# Mutating a nanobody against a DUF3806 domain-containing protein

The target was a DUF3806 domain-containing protein from Pseudobutyrivibrio ruminis.

Target sequence: MTYHYEDEETFRMAISQINEFLLREGYSKMDEWLKRPYYKQEDILKIKSDFEKTYDEYKLTHASEGLSDGVKFICTEIENSYDIDWEGAKKTIIYLSELLIGLMLDKIEDTYLKEGRENWIFVERNNNIKRLAHRSPATLVLNAYQHKSTNKYLIEYVKRFLSEAELEEFEENL

Starting nanobody sequence: EVQLVESGGGVVQPGGSLRLSCVASRIISSFSSMAWYRQTPGNQRDWLATILGSGVTLYADSVKGRFTVSRDNAKNTVYLQMNSLRPEDTALYYCRDGRNGYWGQGTLVTVSS

Structure prediction before any mutation:
Amino acid sequence: MTYHYEDEETFRMAISQINEFLLREGYSKMDEWLKRPYYKQEDILKIKSDFEKTYDEYKLTHASEGLSDGVKFICTEIENSYDIDWEGAKKTIIYLSELLIGLMLDKIEDTYLKEGRENWIFVERNNNIKRLAHRSPATLVLNAYQHKSTNKYLIEYVKRFLSEAELEEFEENL
Amino acid sequence: EVQLVESGGGVVQPGGSLRLSCVASRIISSFSSMAWYRQTPGNQRDWLATILGSGVTLYADSVKGRFTVSRDNAKNTVYLQMNSLRPEDTALYYCRDGRNGYWGQGTLVTVSS
Repeated sequence: MTYHYEDEETFRMAISQINEFLLREGYSKMDEWLKRPYYKQEDILKIKSDFEKTYDEYKLTHASEGLSDGVKFICTEIENSYDIDWEGAKKTIIYLSELLIGLMLDKIEDTYLKEGRENWIFVERNNNIKRLAHRSPATLVLNAYQHKSTNKYLIEYVKRFLSEAELEEFEENL
Repeated sequence: EVQLVESGGGVVQPGGSLRLSCVASRIISSFSSMAWYRQTPGNQRDWLATILGSGVTLYADSVKGRFTVSRDNAKNTVYLQMNSLRPEDTALYYCRDGRNGYWGQGTLVTVSS
């Protein structure tokens, strides 16, 4: 599998589009977290460590739950937090993104973390995923929060990773 | 609609502890996230901590390790345990519900010798 962001100009365009989207959608006071073109190496190691800790803690009380249950949990937490201001929302978005990563790696076969260009972290699956599947989970959780639409930004995202049989089971258990 | 009432503020010496309470009306859902903020004169309110409907807690870096948010759904109450207080923690403290964005009126914490 290859990233869509194979060169520096393409990556800069993608970051600009994300920033423009966030500003247009009313998050004009969002801090520089999403404007940075890179995470430092230490940030990436911390993100990996934090996601493992976050998902392990979730599993202590949800170990028997499936992919649909986990996605519904994330959607519900977003829906019950829409009116927290950006500083709180940023932490919530990071937490739920880490949980989404862990959930997908655990519940969807043949998924793995991939470091993208400029040290972005992605979940990928062996069967080659469309361009949208290469978006950062944090951006998708942010979009769900901003647009108050967990179906469009989280549920539809997860579906793109699923085979036809897996999708049928996922939708039935939603 | 939600009515939020903070209490537990007061005067404490540096290094001391206080426990704030935020009592929500019976209308607020036990699944709503609840958050704590503080404000000093002339400044915007600063987010401190959130407890999600699930009980998961999140903290601003400035208070992580010193402050603990907790929830008692039977009492419709959210708490902020503040330890190792510093003079810069002096502020008016507010709670806010995450589902609808209502604010309480605040409780004053003063940390001084």

All structures and outcomes below were computed with a structural model and remain untested predictions.

1. The first variant put S54D into CDR2 of the starting nanobody, the initial template. Ser54 lay against target Phe73 and hydrogen-bonded to Glu77 through both backbone and side chain. The mutation was flagged for a possible large affinity loss and dropped. No reliable pose emerged, plausibly because aspartate replaced a hydrogen-bond donor with a negative charge beside a glutamate.

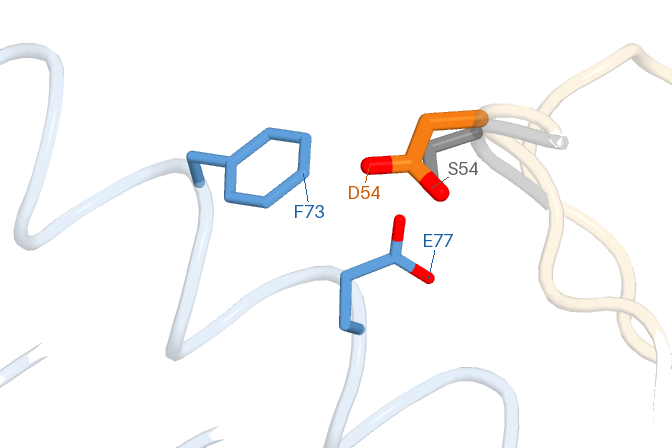
S54D overlaid on the template's pose near target Phe73 and Glu77, with the old side chain gray, the new one orange and target residues blue. Here and below, any dashes link polar atoms that lie close in one sampled model; the text follows the consensus of the predictions, so the two can differ.

2. S32N changed a CDR1 serine that only grazed target Asn80. It was expected to strengthen the complex, and this variant became the template. Asn32 made equally little contact, so the interface did not explain the gain.

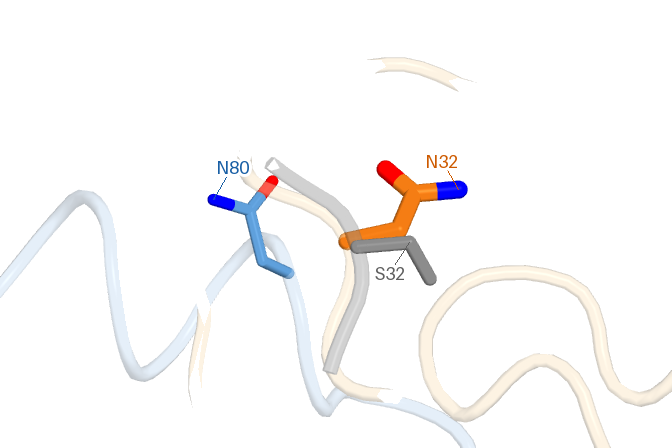
S32N beside target Asn80.

3. F31L replaced a CDR1 phenylalanine whose backbone hydrogen-bonded to target Asn80. Predicted affinity stayed about level with the template, which was kept. Leucine preserved the bond, suggesting that the aromatic ring was dispensable.

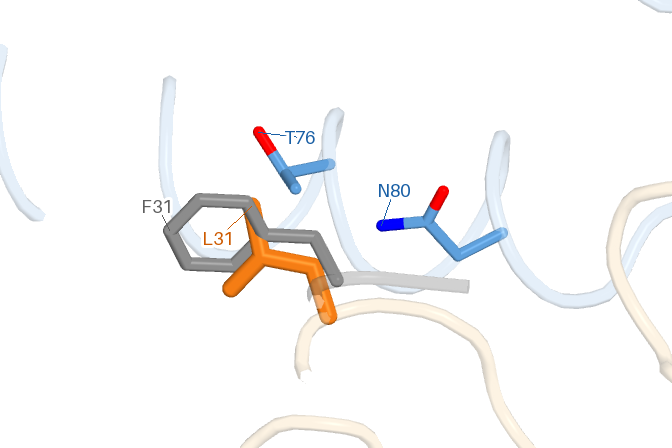
F31L with target Thr76 and Asn80.

4. V56W enlarged a CDR2 valine resting on target Tyr95. Given this mutation, the nanobody was predicted to bind far worse, so valine stayed. The variant could not be placed with confidence, perhaps because tryptophan's double ring needed too much room.

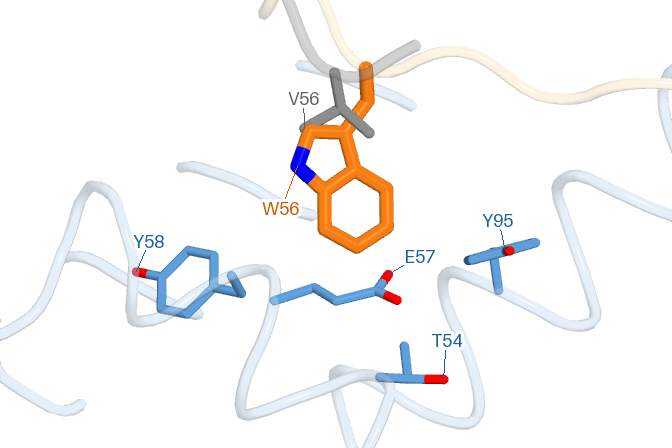
V56W among target Thr54, Glu57, Tyr58 and Tyr95.

5. This variant combined T50Y in CDR2 with G98Q and R99T in CDR3. Thr50 had no consistent contact, Gly98 shared a backbone hydrogen bond with target Asp83, and Arg99 bonded to target Glu79 and Asn80. The trio was predicted to strongly disfavor complex formation and was discarded. No convincing pose remained. Losing arginine's bonds or adding bulk could have been responsible, but the mutations were not separated.

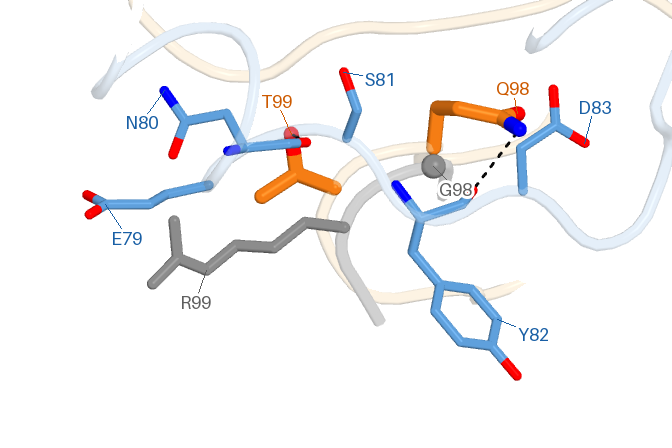
R99T and G98Q along the target stretch from Glu79 to Asp83.

6. G53A and L58I in CDR2 came with N100T in CDR3. The Gly53 backbone bonded to target Glu77, Leu58 leaned on target Thr92, and Asn100 brushed target Asp83. The prediction read as a loss for binding, and the template stood. Ala53 kept its bond, Thr100 stayed peripheral, and Ile58 reached target Lys91, Thr92 and Tyr95. Binder Ser33 lost a hydrogen bond to target Ser81, but the contacts singled out no cause.

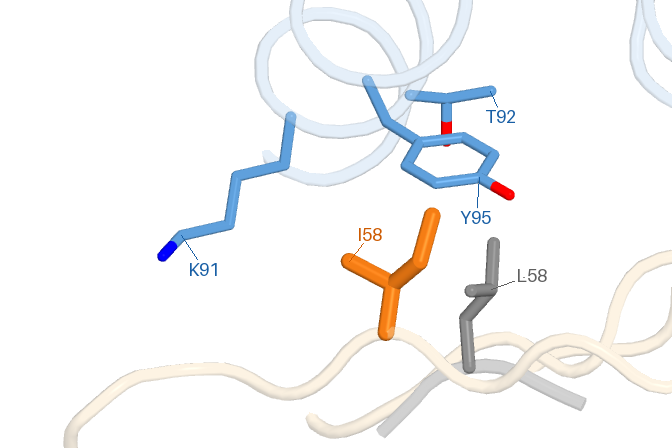
L58I against target Lys91, Thr92 and Tyr95.

7. F31L, V56H and L58I were tried together, at positions touching target Asn80, Tyr95 and Thr92, respectively. The set was flagged for a possible affinity gain, and all three entered the template. Leu31 and His56 kept those contacts, Ile58 met target Lys91 and Thr92, and binder Leu52 also reached Thr92. Closer packing on this helix may have outweighed two lost hydrogen bonds, from binder Ser33 and Tyr37 to target Ser81 and Asp85, though this variant isolated no single mutation.

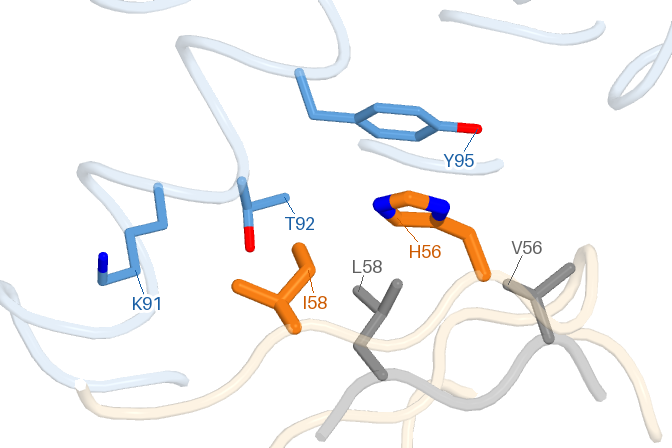
L58I and V56H with target Lys91, Thr92 and Tyr95.

8. S54T added a methyl group to the CDR2 serine that touched target Phe73 and bonded to Glu77. It was expected to weaken the complex and was not kept. Thr54 still met Phe73 but lost both bonds to Glu77, while binder Trp47 lost contact with target Lys91. Branching probably disturbed the hydrogen-bond geometry, even though the hydroxyl remained.

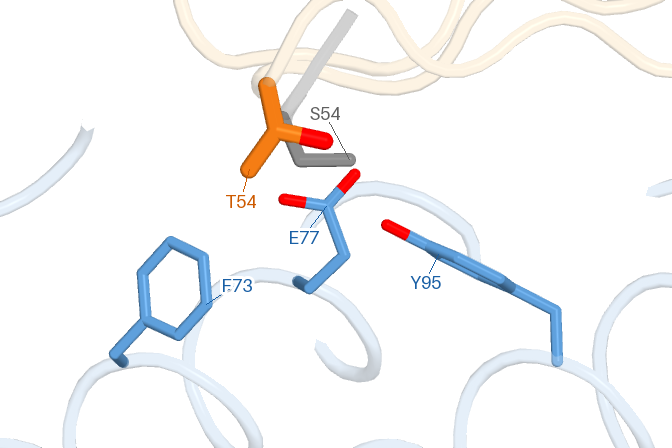
S54T near target Phe73, Glu77 and Tyr95, with the template overlaid on the variant's pose.

9. L52F replaced a CDR2 leucine nestled against target Glu77, Thr92 and Tyr95. Predicted affinity rose above that of the template, and the mutation was carried forward. Phe52 kept Thr92 and Tyr95 and traded Glu77 for Ser81, while binder Ser54 gained a hydrogen bond to Tyr95. The broad, nonpolar ring probably filled this space more fully.

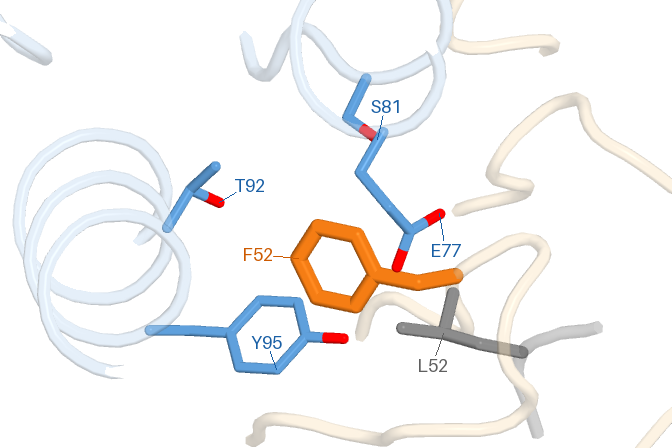
L52F among target Glu77, Ser81, Thr92 and Tyr95.

10. F52L and Y59L in CDR2 were joined by R99E in CDR3. Phe52 contacted target Ser81, Thr92 and Tyr95, the Tyr59 backbone bonded to target Lys91, and Arg99 bonded to target Asn80. With these mutations, the nanobody was predicted to bind far worse, and none was kept. The model found no dependable pose. Undoing the phenylalanine gain probably contributed, as may have reversing a charge near an acidic stretch of the target.

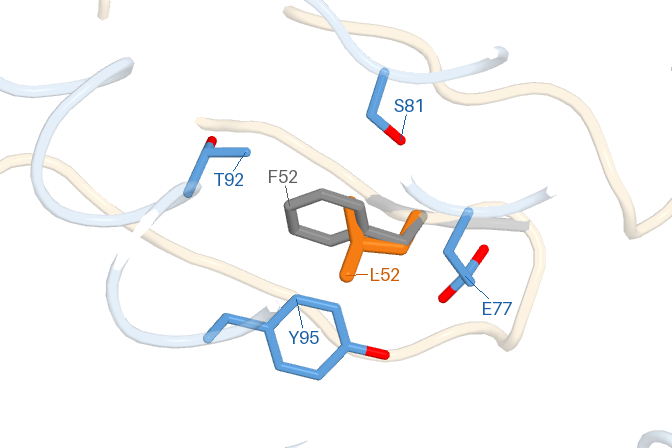
F52L overlaid on the template's pose, with target Glu77, Ser81, Thr92 and Tyr95.

11. N32D, Y59N and G98A altered one residue in each CDR. Asn32 skimmed target Asn80, while Tyr59 and Gly98 made backbone bonds to target Lys91 and Tyr82. The combination was computed to disfavor complex formation and was set aside. The pose shifted: Asp32 grazed target Glu77, Asn59 kept its bond, and Ala98 exchanged its bond for contact with Asn80. Binder Ser33 lost both bonds to Asn80, which new bonds from Ser33 and His56 to target Glu77 and Glu57 apparently did not offset.

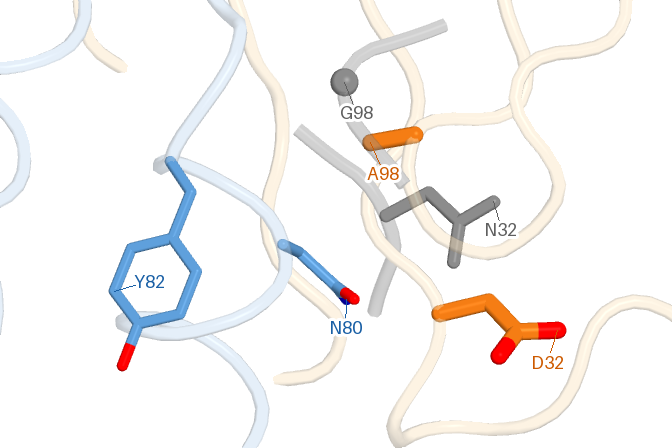
G98A and N32D near target Asn80 and Tyr82.

12. S33T in CDR1 accompanied T50S and F52Y in CDR2. Ser33 bonded twice to the backbone of target Asn80, Thr50 by now bonded to target Asp83, and Phe52 sat against target Ser81, Thr92 and Tyr95. The modelled result was a large loss for binding, leaving the template unchanged. Thr33 kept one Asn80 bond and added one to Ser81, Ser50 lost its bond, and Tyr52 bonded to Thr92. The new hydrogen bonds seemed poor substitutes for the old, though blame could not be assigned from this variant alone.

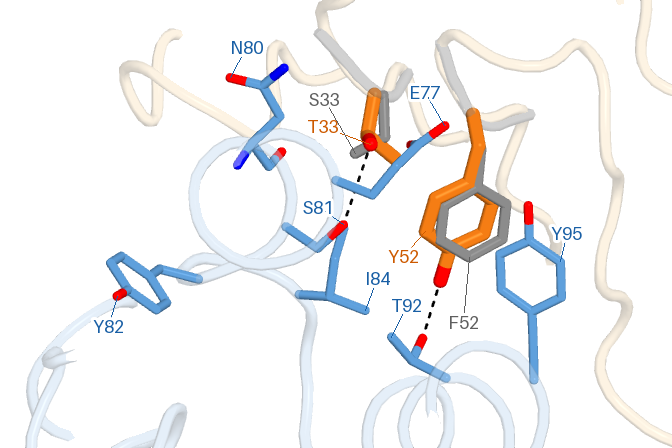
F52Y and S33T with target residues including Asn80, Ser81, Ile84 and Thr92.

13. S33T was then tried alone, changing the serine that gripped target Asn80 and rested on Ser81. It drew a flag for a possible large affinity loss and was rejected. Thr33 touched Asn80 without either hydrogen bond, and binder Leu31 and Phe52 lost contact with target Thr76 and Ser81. There seemed to be no room for a methyl group so close to the target backbone, which could also account for the previous result.

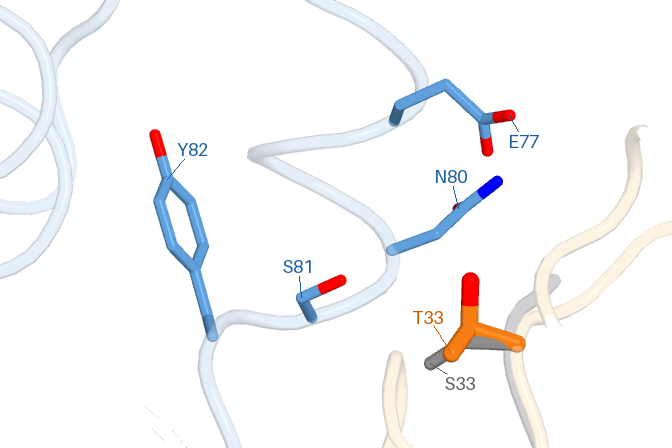
S33T beside target Glu77, Asn80, Ser81 and Tyr82.

14. F52K put lysine in place of the CDR2 ring lying on target Ser81, Thr92 and Tyr95. Predicted affinity sank far below that of the template, which retained phenylalanine. No trustworthy pose was obtained. A flexible, charged side chain probably could not replace the ring's packing and was costly to bury.

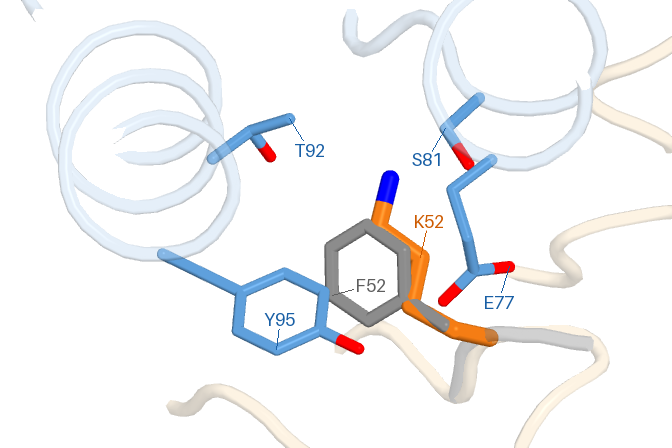
F52K overlaid on the template's pose, near target Glu77, Ser81, Thr92 and Tyr95.

15. N32Q lengthened the CDR1 asparagine that lightly touched target Asn80. With glutamine there, the nanobody was expected to bind worse, so asparagine stayed. Gln32 actually made fuller contact with Asn80, leaving the loss unexplained.

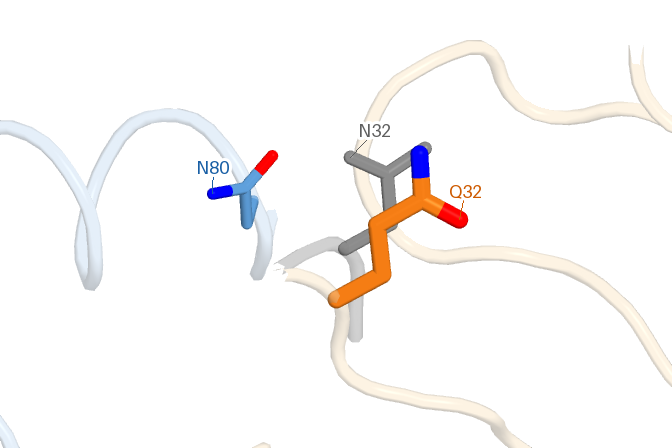
N32Q next to target Asn80.

16. I58L restored the original CDR2 leucine where isoleucine met target Lys91 and Thr92. The reversal was predicted to disfavor complex formation and was not adopted. The pose shifted, and Leu58 touched Lys91 and Tyr95 but not Thr92. Isoleucine's branching near the backbone probably fitted the helix better, at least in this template.

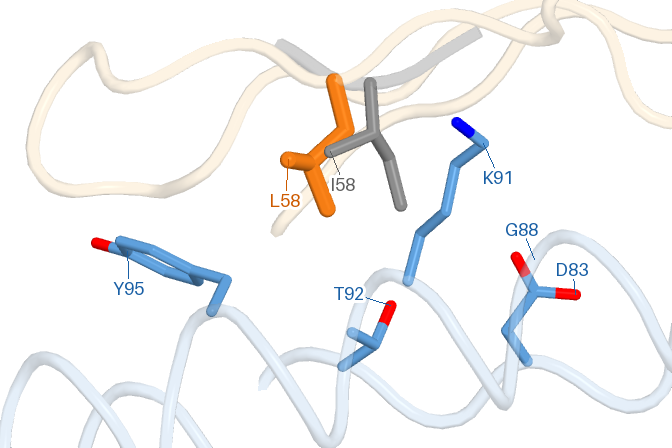
I58L with target Asp83, Gly88, Lys91, Thr92 and Tyr95.

The best design was variant 9, which carried F31L, S32N, L52F, V56H and L58I. It had a confidently modelled interface and was predicted to bind far better than the starting nanobody.

Final sequence: EVQLVESGGGVVQPGGSLRLSCVASRIISSLNSMAWYRQTPGNQRDWLATIFGSGHTIYADSVKGRFTVSRDNAKNTVYLQMNSLRPEDTALYYCRDGRNGYWGQGTLVTVSS

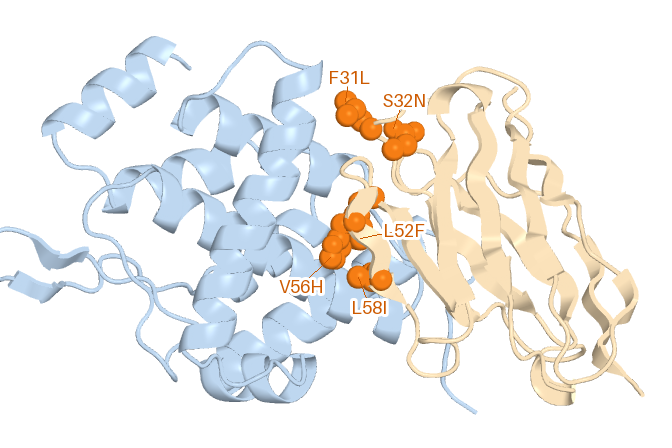
The final complex, with the target pale blue, the nanobody pale orange and side chains that differ from the start as orange spheres.

Against target Lys91, Thr92 and Tyr95, the predictions favored closely fitted CDR2 side chains: phenylalanine at binder position 52 and isoleucine at 58, with histidine accommodated at 56. They favored small, unbranched serines at 33 and 54, hydrogen-bonded to target Asn80 and Glu77, and, for unclear reasons, asparagine at 32. Binder Gly98 and Arg99 held target Tyr82 and Asn80 and appeared worth keeping, although they were changed only in combinations. Framework Trp47, Asp61 and Trp103 and CDR3 Arg96 added packing and salt bridges but were never varied.

The predictions argued against threonine at binder positions 33 and 54, aspartate at 54, lysine at 52 and tryptophan at 56. Overall, they favored refining the fit around target Thr92 and Tyr95 while leaving both serines' hydrogen bonds to Asn80 and Glu77 intact.